The target was a 4Fe-4S Mo/W bis-MGD-type domain-containing protein from Bacillota, and the sequence used may represent a single domain of it.

Target sequence: MQSRELTCIVCPMGCRVRVDFEGDGLAVSGNQCARGEKYCRQEVTRPVRVVTSLAAVSGARLPLCPVKTSVAVPKDRVEDVLREIRALRVAAPIQIGDVLIEDVAGTGADVVATANR

Starting minibinder, 72 residues: RIYRVRLGDTEFEIDDKDFVEESPESDMFIYRVTDSNGTEYFAAVYLTDDGELAVLVLDPDDDGSIEIGEIL

Co-folded model of the target and the binder:
Amino acid sequence: MQSRELTCIVCPMGCRVRVDFEGDGLAVSGNQCARGEKYCRQEVTRPVRVVTSLAAVSGARLPLCPVKTSVAVPKDRVEDVLREIRALRVAAPIQIGDVLIEDVAGTGADVVATANR
Amino acid sequence: RIYRVRLGDTEFEIDDKDFVEESPESDMFIYRVTDSNGTEYFAAVYLTDDGELAVLVLDPDDDGSIEIGEIL
Repeated sequence: MQSRELTCIVCPMGCRVRVDFEGDGLAVSGNQCARGEKYCRQEVTRPVRVVTSLAAVSGARLPLCPVKTSVAVPKDRVEDVLREIRALRVAAPIQIGDVLIEDVAGTGADVVATANR
Repeated sequence: RIYRVRLGDTEFEIDDKDFVEESPESDMFIYRVTDSNGTEYFAAVYLTDDGELAVLVLDPDDDGSIEIGEIL
């Protein structure tokens, strides 16, 4: 039996999770929630990441707005997503949840605002 | 908390007194900081999805460009 240990990063707790390879399947243990199990299973096959960044904003008291991807994107696409976000320029007003980029970098994820402006 | 950050040839410190806003949806903290020349920057501190501490800086000289700061 082969195994890997990972740190779950779906929340600030940073749980240590063990993945055991059993035949064609995987067994996940040490997770404190179902989301941690899913994260670790995917990490050993095709890792995904929620991307967090800032968008440049015009017309607001603060010239920047925190953003994130609506769903996790493949880890090997994170740089493409960040590149599009760094080029993003948005005018106020902005509400939390507004979609600022649809289908960012062709990943199927959207970039959404996480603060009002 | 105190972070020392390098942005190109500029360094500045981020302290709790510089705090402006928290975005709980992304666990991002935004600060307004001033370098030794009196230039104001906005800096956002957060944990990446890989669990690493990161800083993004709005560079006033770059037409609102967002740059990556180096935590020292």

The site on the target comprised the strand segments Thr52 to Ala56 and Leu64 to Lys68, together with loops bearing Arg49, Val50, Leu62, Pro63, Thr114 and Arg117. All structures and binding effects described here were computed, not measured. Each step made one or two swaps in the binder and was compared with the template, the best design up to that point.

## Step 1: D49F and L56D

Together, D49F and L56D were predicted to diminish binding. The binder's loop residue Asp49 had rested against target Arg49 and Val50 and hydrogen-bonded to the Val50 backbone, whereas phenylalanine kept only the Arg49 contact. On a binder strand, Asp56 still touched target Leu54 but replaced leucine's packing against Ser53 with a hydrogen bond. Either the lost backbone bond or the charge beside a leucine could have been responsible.

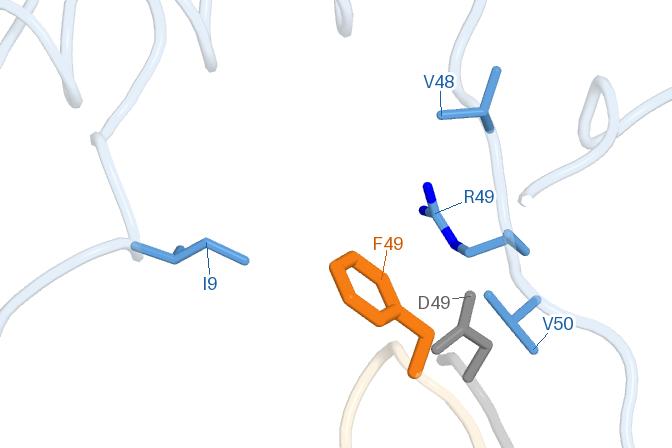
D49F near target Ile9, Val48, Arg49 and Val50, with the old side chain in gray, the new one in orange and target residues in blue. Here and below, any dashes link polar atoms that lie close in one sampled model; only those that persist from model to model count as bonds in the text.

## Step 2: L56N

The single swap L56N was computed to be unfavorable. Asparagine stayed against target Leu54 but lost Ser53, as did binder Met28, and a new contact between binder Ile30 and target Leu64 did not compensate. A polar amide was probably a poorer cover for this strand than leucine. The starting design remained the template.

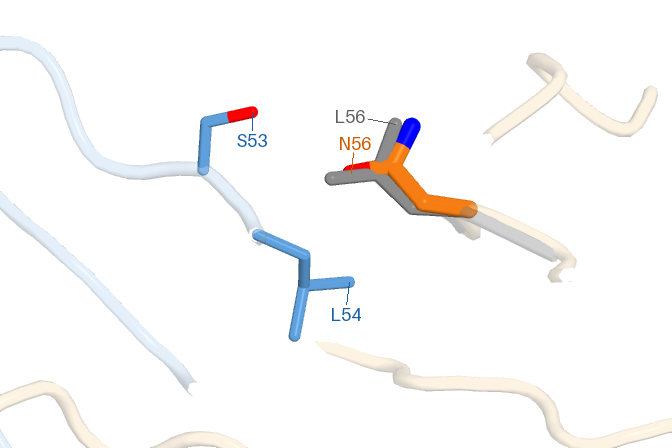
L56N beside target Ser53 and Leu54.

## Step 3: E25D and F42Y

Combining E25D with F42Y left predicted binding about the same, and neither was kept. In a binder loop, the shorter Asp25 preserved the salt bridge to target Lys68 and the contact with Thr114. Tyr42, on a strand, covered target Leu62, Pro63 and Leu64 as phenylalanine had. Both swaps conserved the essential chemistry, although binder Ile30 drew away from target Pro66.

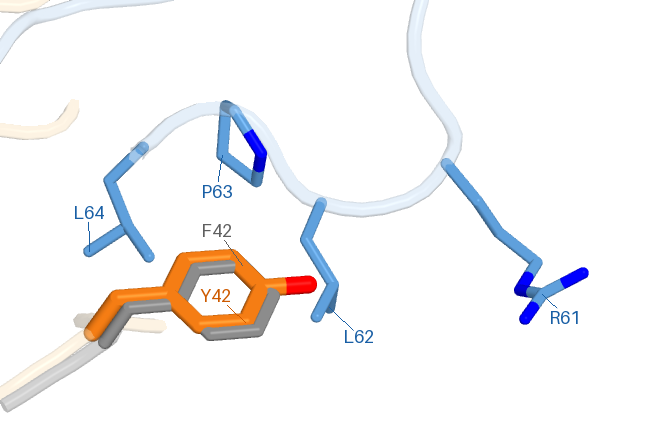
F42Y with target Arg61, Leu62, Pro63 and Leu64.

## Step 4: Y46F

With Y46F, the design was predicted to bind more tightly and became the template. Removing the hydroxyl from this strand residue cost a hydrogen bond to the backbone of target Thr52, but the ring still lay against that residue. Elsewhere, binder Ile30 reached target Leu64, binder Asp50 formed a salt bridge with target Lys75, and binder Asp63 made a backbone hydrogen bond with target Arg89. The hydroxyl appeared dispensable, and its removal may have let the binder settle differently.

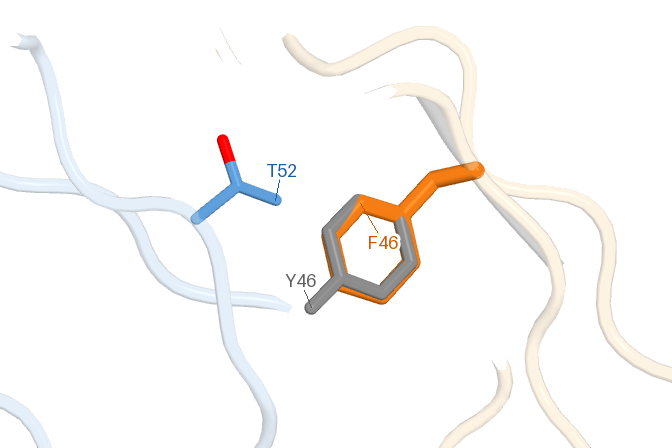
Y46F next to target Thr52.

## Step 5: E25D and A44V

The pair E25D and A44V was expected to hurt severely and was discarded. No reliable complex was obtained, so the new contacts could not be read. In the template, binder Glu25 had paired with target Lys68, and the strand residue Ala44 had sat against target Leu54. Because E25D had been tolerated in step 3, suspicion fell on the branched valine, though it was not tested alone.

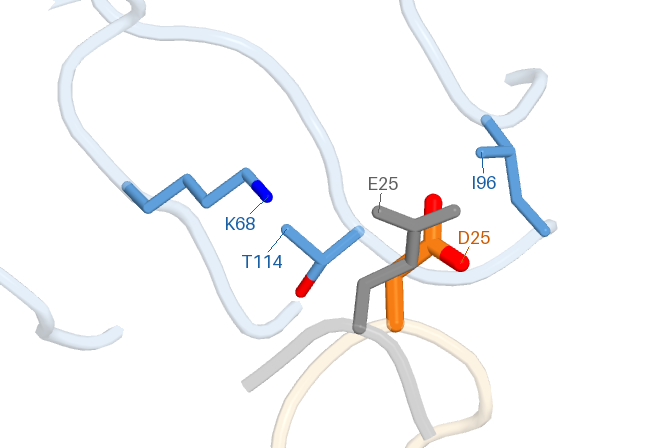
E25D with target Lys68, Ile96 and Thr114.

## Step 6: L58W and P60Y

A variant carrying L58W and P60Y was predicted to bind more weakly. Tryptophan left target Pro63, the partner of the binder's strand residue Leu58, for Ala55, Ala56 and Leu64. Tyr60 only grazed Pro63, from a loop position that had made no lasting contact. Binder Met28 also lost target Ser53, and binder Asp50 lost target Lys75, suggesting that the added bulk disturbed the wider fit.

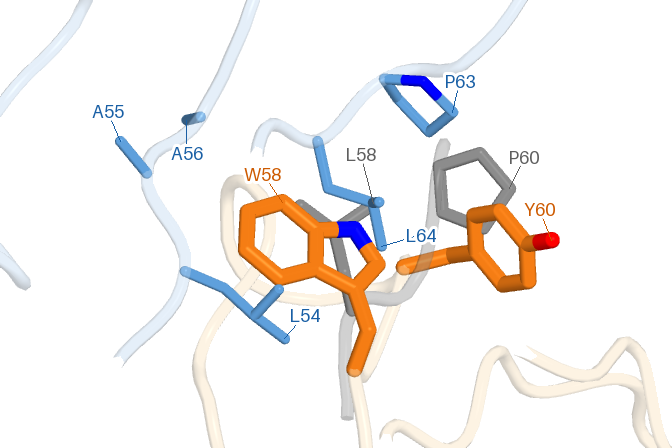
L58W and P60Y among target Leu54, Ala55, Ala56, Pro63 and Leu64.

## Step 7: A44Y

On its own, A44Y was computed to be highly unfavorable, and the binder could no longer be placed with confidence. Alanine had met target Leu54 with just a methyl group. The simplest inference, consistent with step 5, was that the strands approached too closely here to admit a larger side chain.

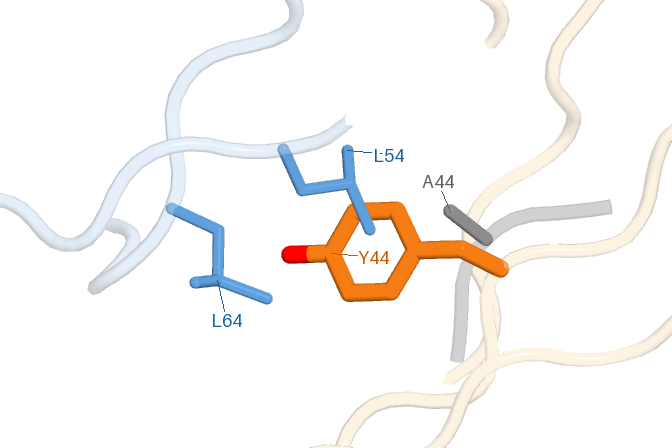
A44Y near target Leu54 and Leu64.

## Step 8: F42Y and L58M

F42Y and L58M were together predicted to boost binding, and both entered the template. Tyr42 retained the contacts with target Leu62, Pro63 and Leu64. Met58 kept Pro63, which tryptophan had abandoned, while extending to Ala56 and Leu64, plausibly because its unbranched chain could follow the surface. Binder Glu25 gained a backbone hydrogen bond with target Lys68, and a potentially repulsive approach of binder Arg32 to target Arg61 disappeared, although binder Met28 and Ile30 lost target Ser53 and Leu64, respectively. Neither swap was isolated, so the credit belonged to the pair.

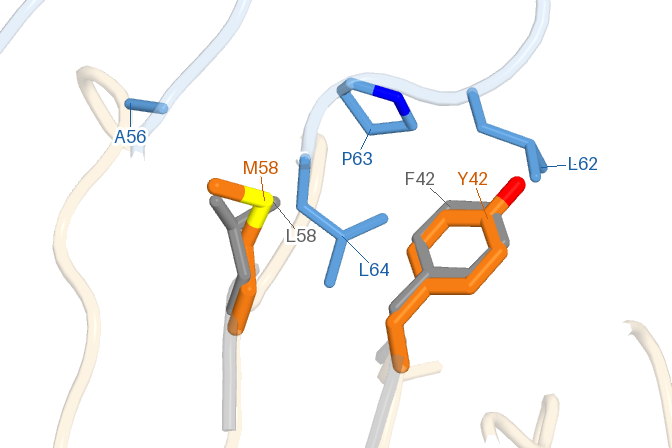
F42Y and L58M with target Ala56, Leu62, Pro63 and Leu64.

## Step 9: L56Q

L56Q was expected to hurt and was not retained. Glutamine hydrogen-bonded to target Ser53 and the Thr52 backbone but gave up leucine's contact with Leu54. Despite some gains elsewhere, links from binder Ser23, Glu25 and Asp50 to target Thr114, Lys68 and Lys75, respectively, were lost. The new polar bonds apparently could not replace nonpolar packing.

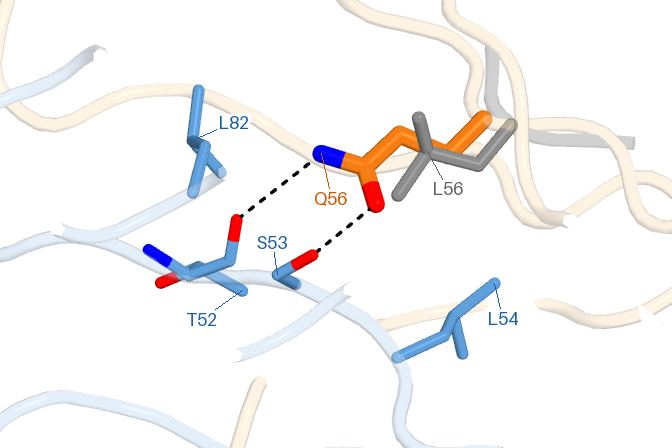
L56Q with target Thr52, Ser53, Leu54 and Leu82.

## Step 10: A44Y and D50E

Pairing A44Y with D50E was predicted to diminish binding sharply, with no trustworthy arrangement of the complex. The binder's loop residue Asp50 had formed salt bridges with target Arg49 and Lys75, and glutamate conserved its charge. Since tyrosine opposite target Leu54 had produced a similar result alone, little could be learned about D50E.

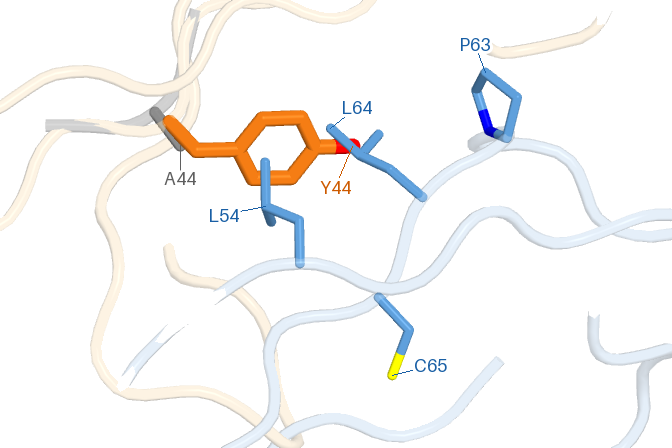
A44Y laid onto the earlier design's pose, with target Leu54, Pro63, Leu64 and Cys65.

## Step 11: E21W

The E21W variant was predicted to bind much more weakly. Tryptophan on this binder strand spread across target Leu62, Pro66, Ala115 and Arg117, but it could not reproduce glutamate's salt bridge with Arg117. Binder Val20 also lost target Leu62, and binder Ser23 lost both target Pro66 and its bond to the Thr114 backbone. The ring seemed to have won its contacts at the expense of a charge pair and of its own neighbors.

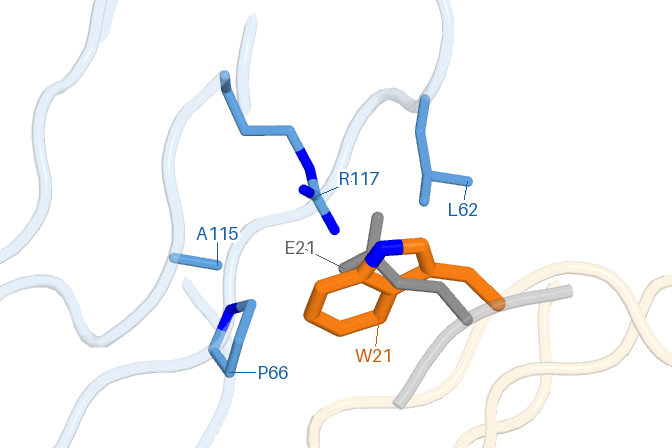
E21W among target Leu62, Pro66, Ala115 and Arg117.

## Step 12: S23D and S26V

The combination of S23D and S26V was computed to be favorable and was carried forward. On the binder strand, Asp23 lost serine's bond to the backbone of target Thr114 but still hydrogen-bonded to that residue, and now packed against it as well as Pro66. In the adjoining loop, Val26 exchanged a hydrogen bond to Thr114 for packing that spanned target Thr52, Lys68 and Thr114. Valine suited the nonpolar parts of those side chains, which may have outweighed the loss of the backbone bond from binder Glu25 to Lys68 and of binder Ile30's contact with Pro66. The separate contributions remained unknown.

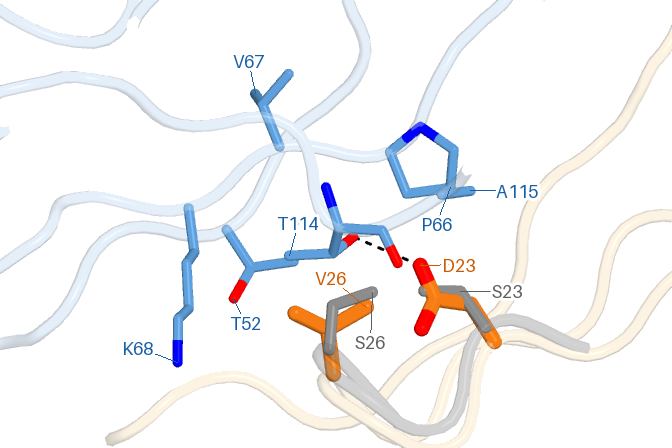
S23D and S26V with target Thr52, Pro66, Val67, Lys68, Thr114 and Ala115.

## Step 13: T34S

T34S was computed to be essentially neutral, and the template was unchanged. Neither threonine nor serine at this strand position made a persistent contact with the target, so the missing methyl group presumably mattered little.

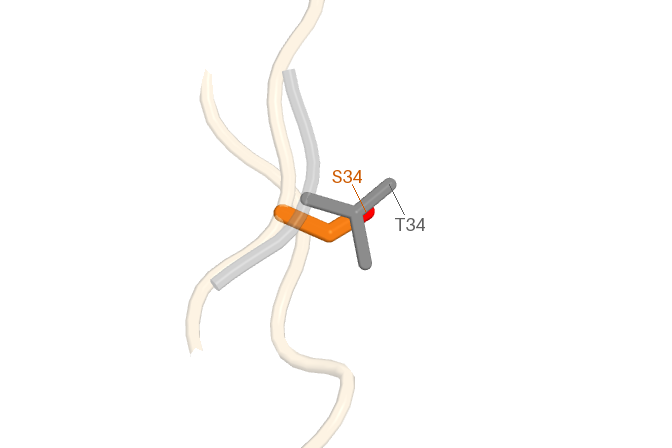
T34S, with no target residue close enough to be drawn.

## Step 14: L56Q

In the updated template, L56Q was predicted to diminish binding. Glutamine again hydrogen-bonded to target Ser53 and left Leu54, and a backbone bond gained between binder Ile66 and target Arg86 did not offset this. As with the other polar replacements, the result pointed to a preference for a hydrophobic residue here.

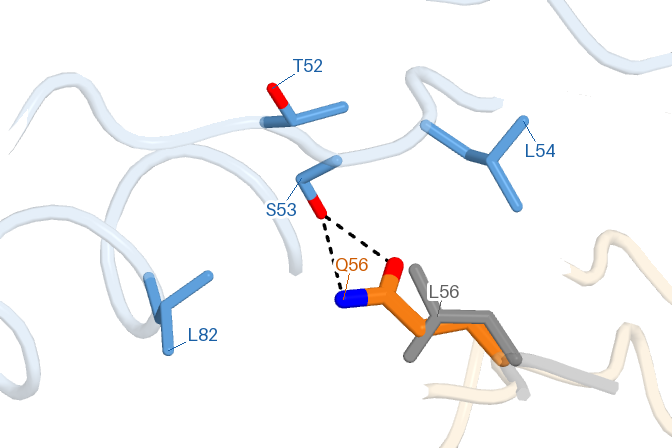
L56Q beside target Thr52, Ser53, Leu54 and Leu82.

## Step 15: V20G and D50Y

V20G with D50Y was expected to hurt greatly. Glycine removed the binder's Val20 contact with target Leu62 and may have loosened its strand. Tyr50 lay against target Ile9 and Arg49 but lacked the charge for aspartate's salt bridge with Arg49. Either loss could have contributed, and neither swap was kept.

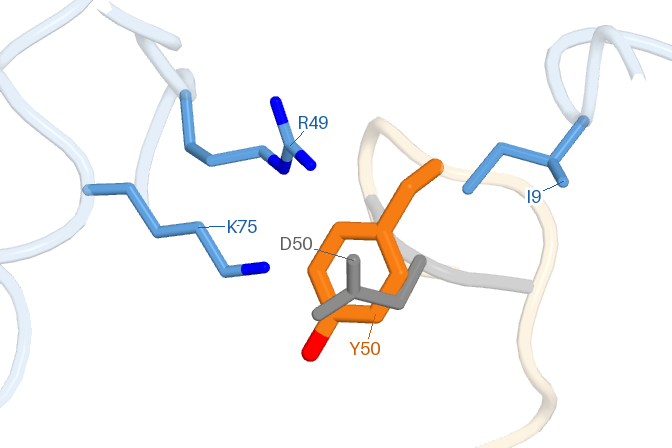
D50Y near target Ile9, Arg49 and Lys75.

## Step 16: E25D and F46S

Introducing E25D and F46S was computed to be strongly unfavorable. Asp25 kept the salt bridge with target Lys68, though it no longer packed against that residue. Ser46 was too short to maintain the ring's contact with target Thr52, and binder Asp49 lost its packing against target Val50. Removal of the ring was the likelier cause, although it was not isolated.

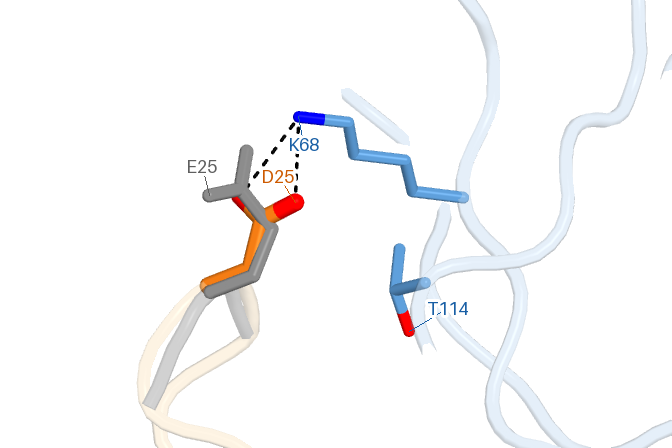
E25D with target Lys68 and Thr114.

## The resulting design

The best design was the template from step 12, carrying S23D, S26V, F42Y, Y46F and L58M. It had a confidently modelled interface and was predicted to bind far more tightly than the starting design.

Final sequence: RIYRVRLGDTEFEIDDKDFVEEDPEVDMFIYRVTDSNGTEYYAAVFLTDDGELAVLVMDPDDDGSIEIGEIL

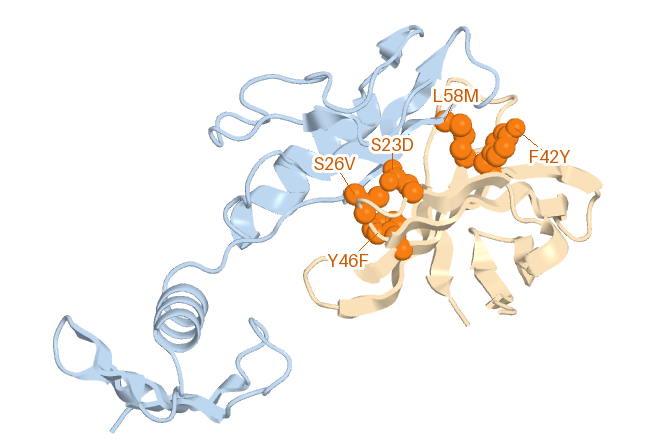
The final complex, with the target in pale blue, the binder in pale orange and side chains that differ from the start as orange spheres.

## What the predictions favored

The predictions favored a close-fitting, largely nonpolar binder sheet. Opposite target Leu54, they preferred a small alanine at binder position 44 and a hydrophobic leucine at 56. Binder Phe46 covered target Thr52, while an aromatic ring at 42, a flexible methionine at 58 and Val20 shared the surface from target Leu62 to Leu64. Around this core, binder acids at 21, 25 and 50 met target Arg117, Lys68 and Arg49, respectively, and binder Asp49 bonded to the target's Val50 backbone. Binder Asp23 and Val26 were favored as a pair around target Thr114.

The clearest changes to avoid in the binder were bulk at 44, polar residues at 56 and tryptophan in place of Glu21. Evidence from paired swaps also argued against large rings at 58 and 60, glycine at 20, serine at 46, and aromatics in place of the acids at 49 and 50.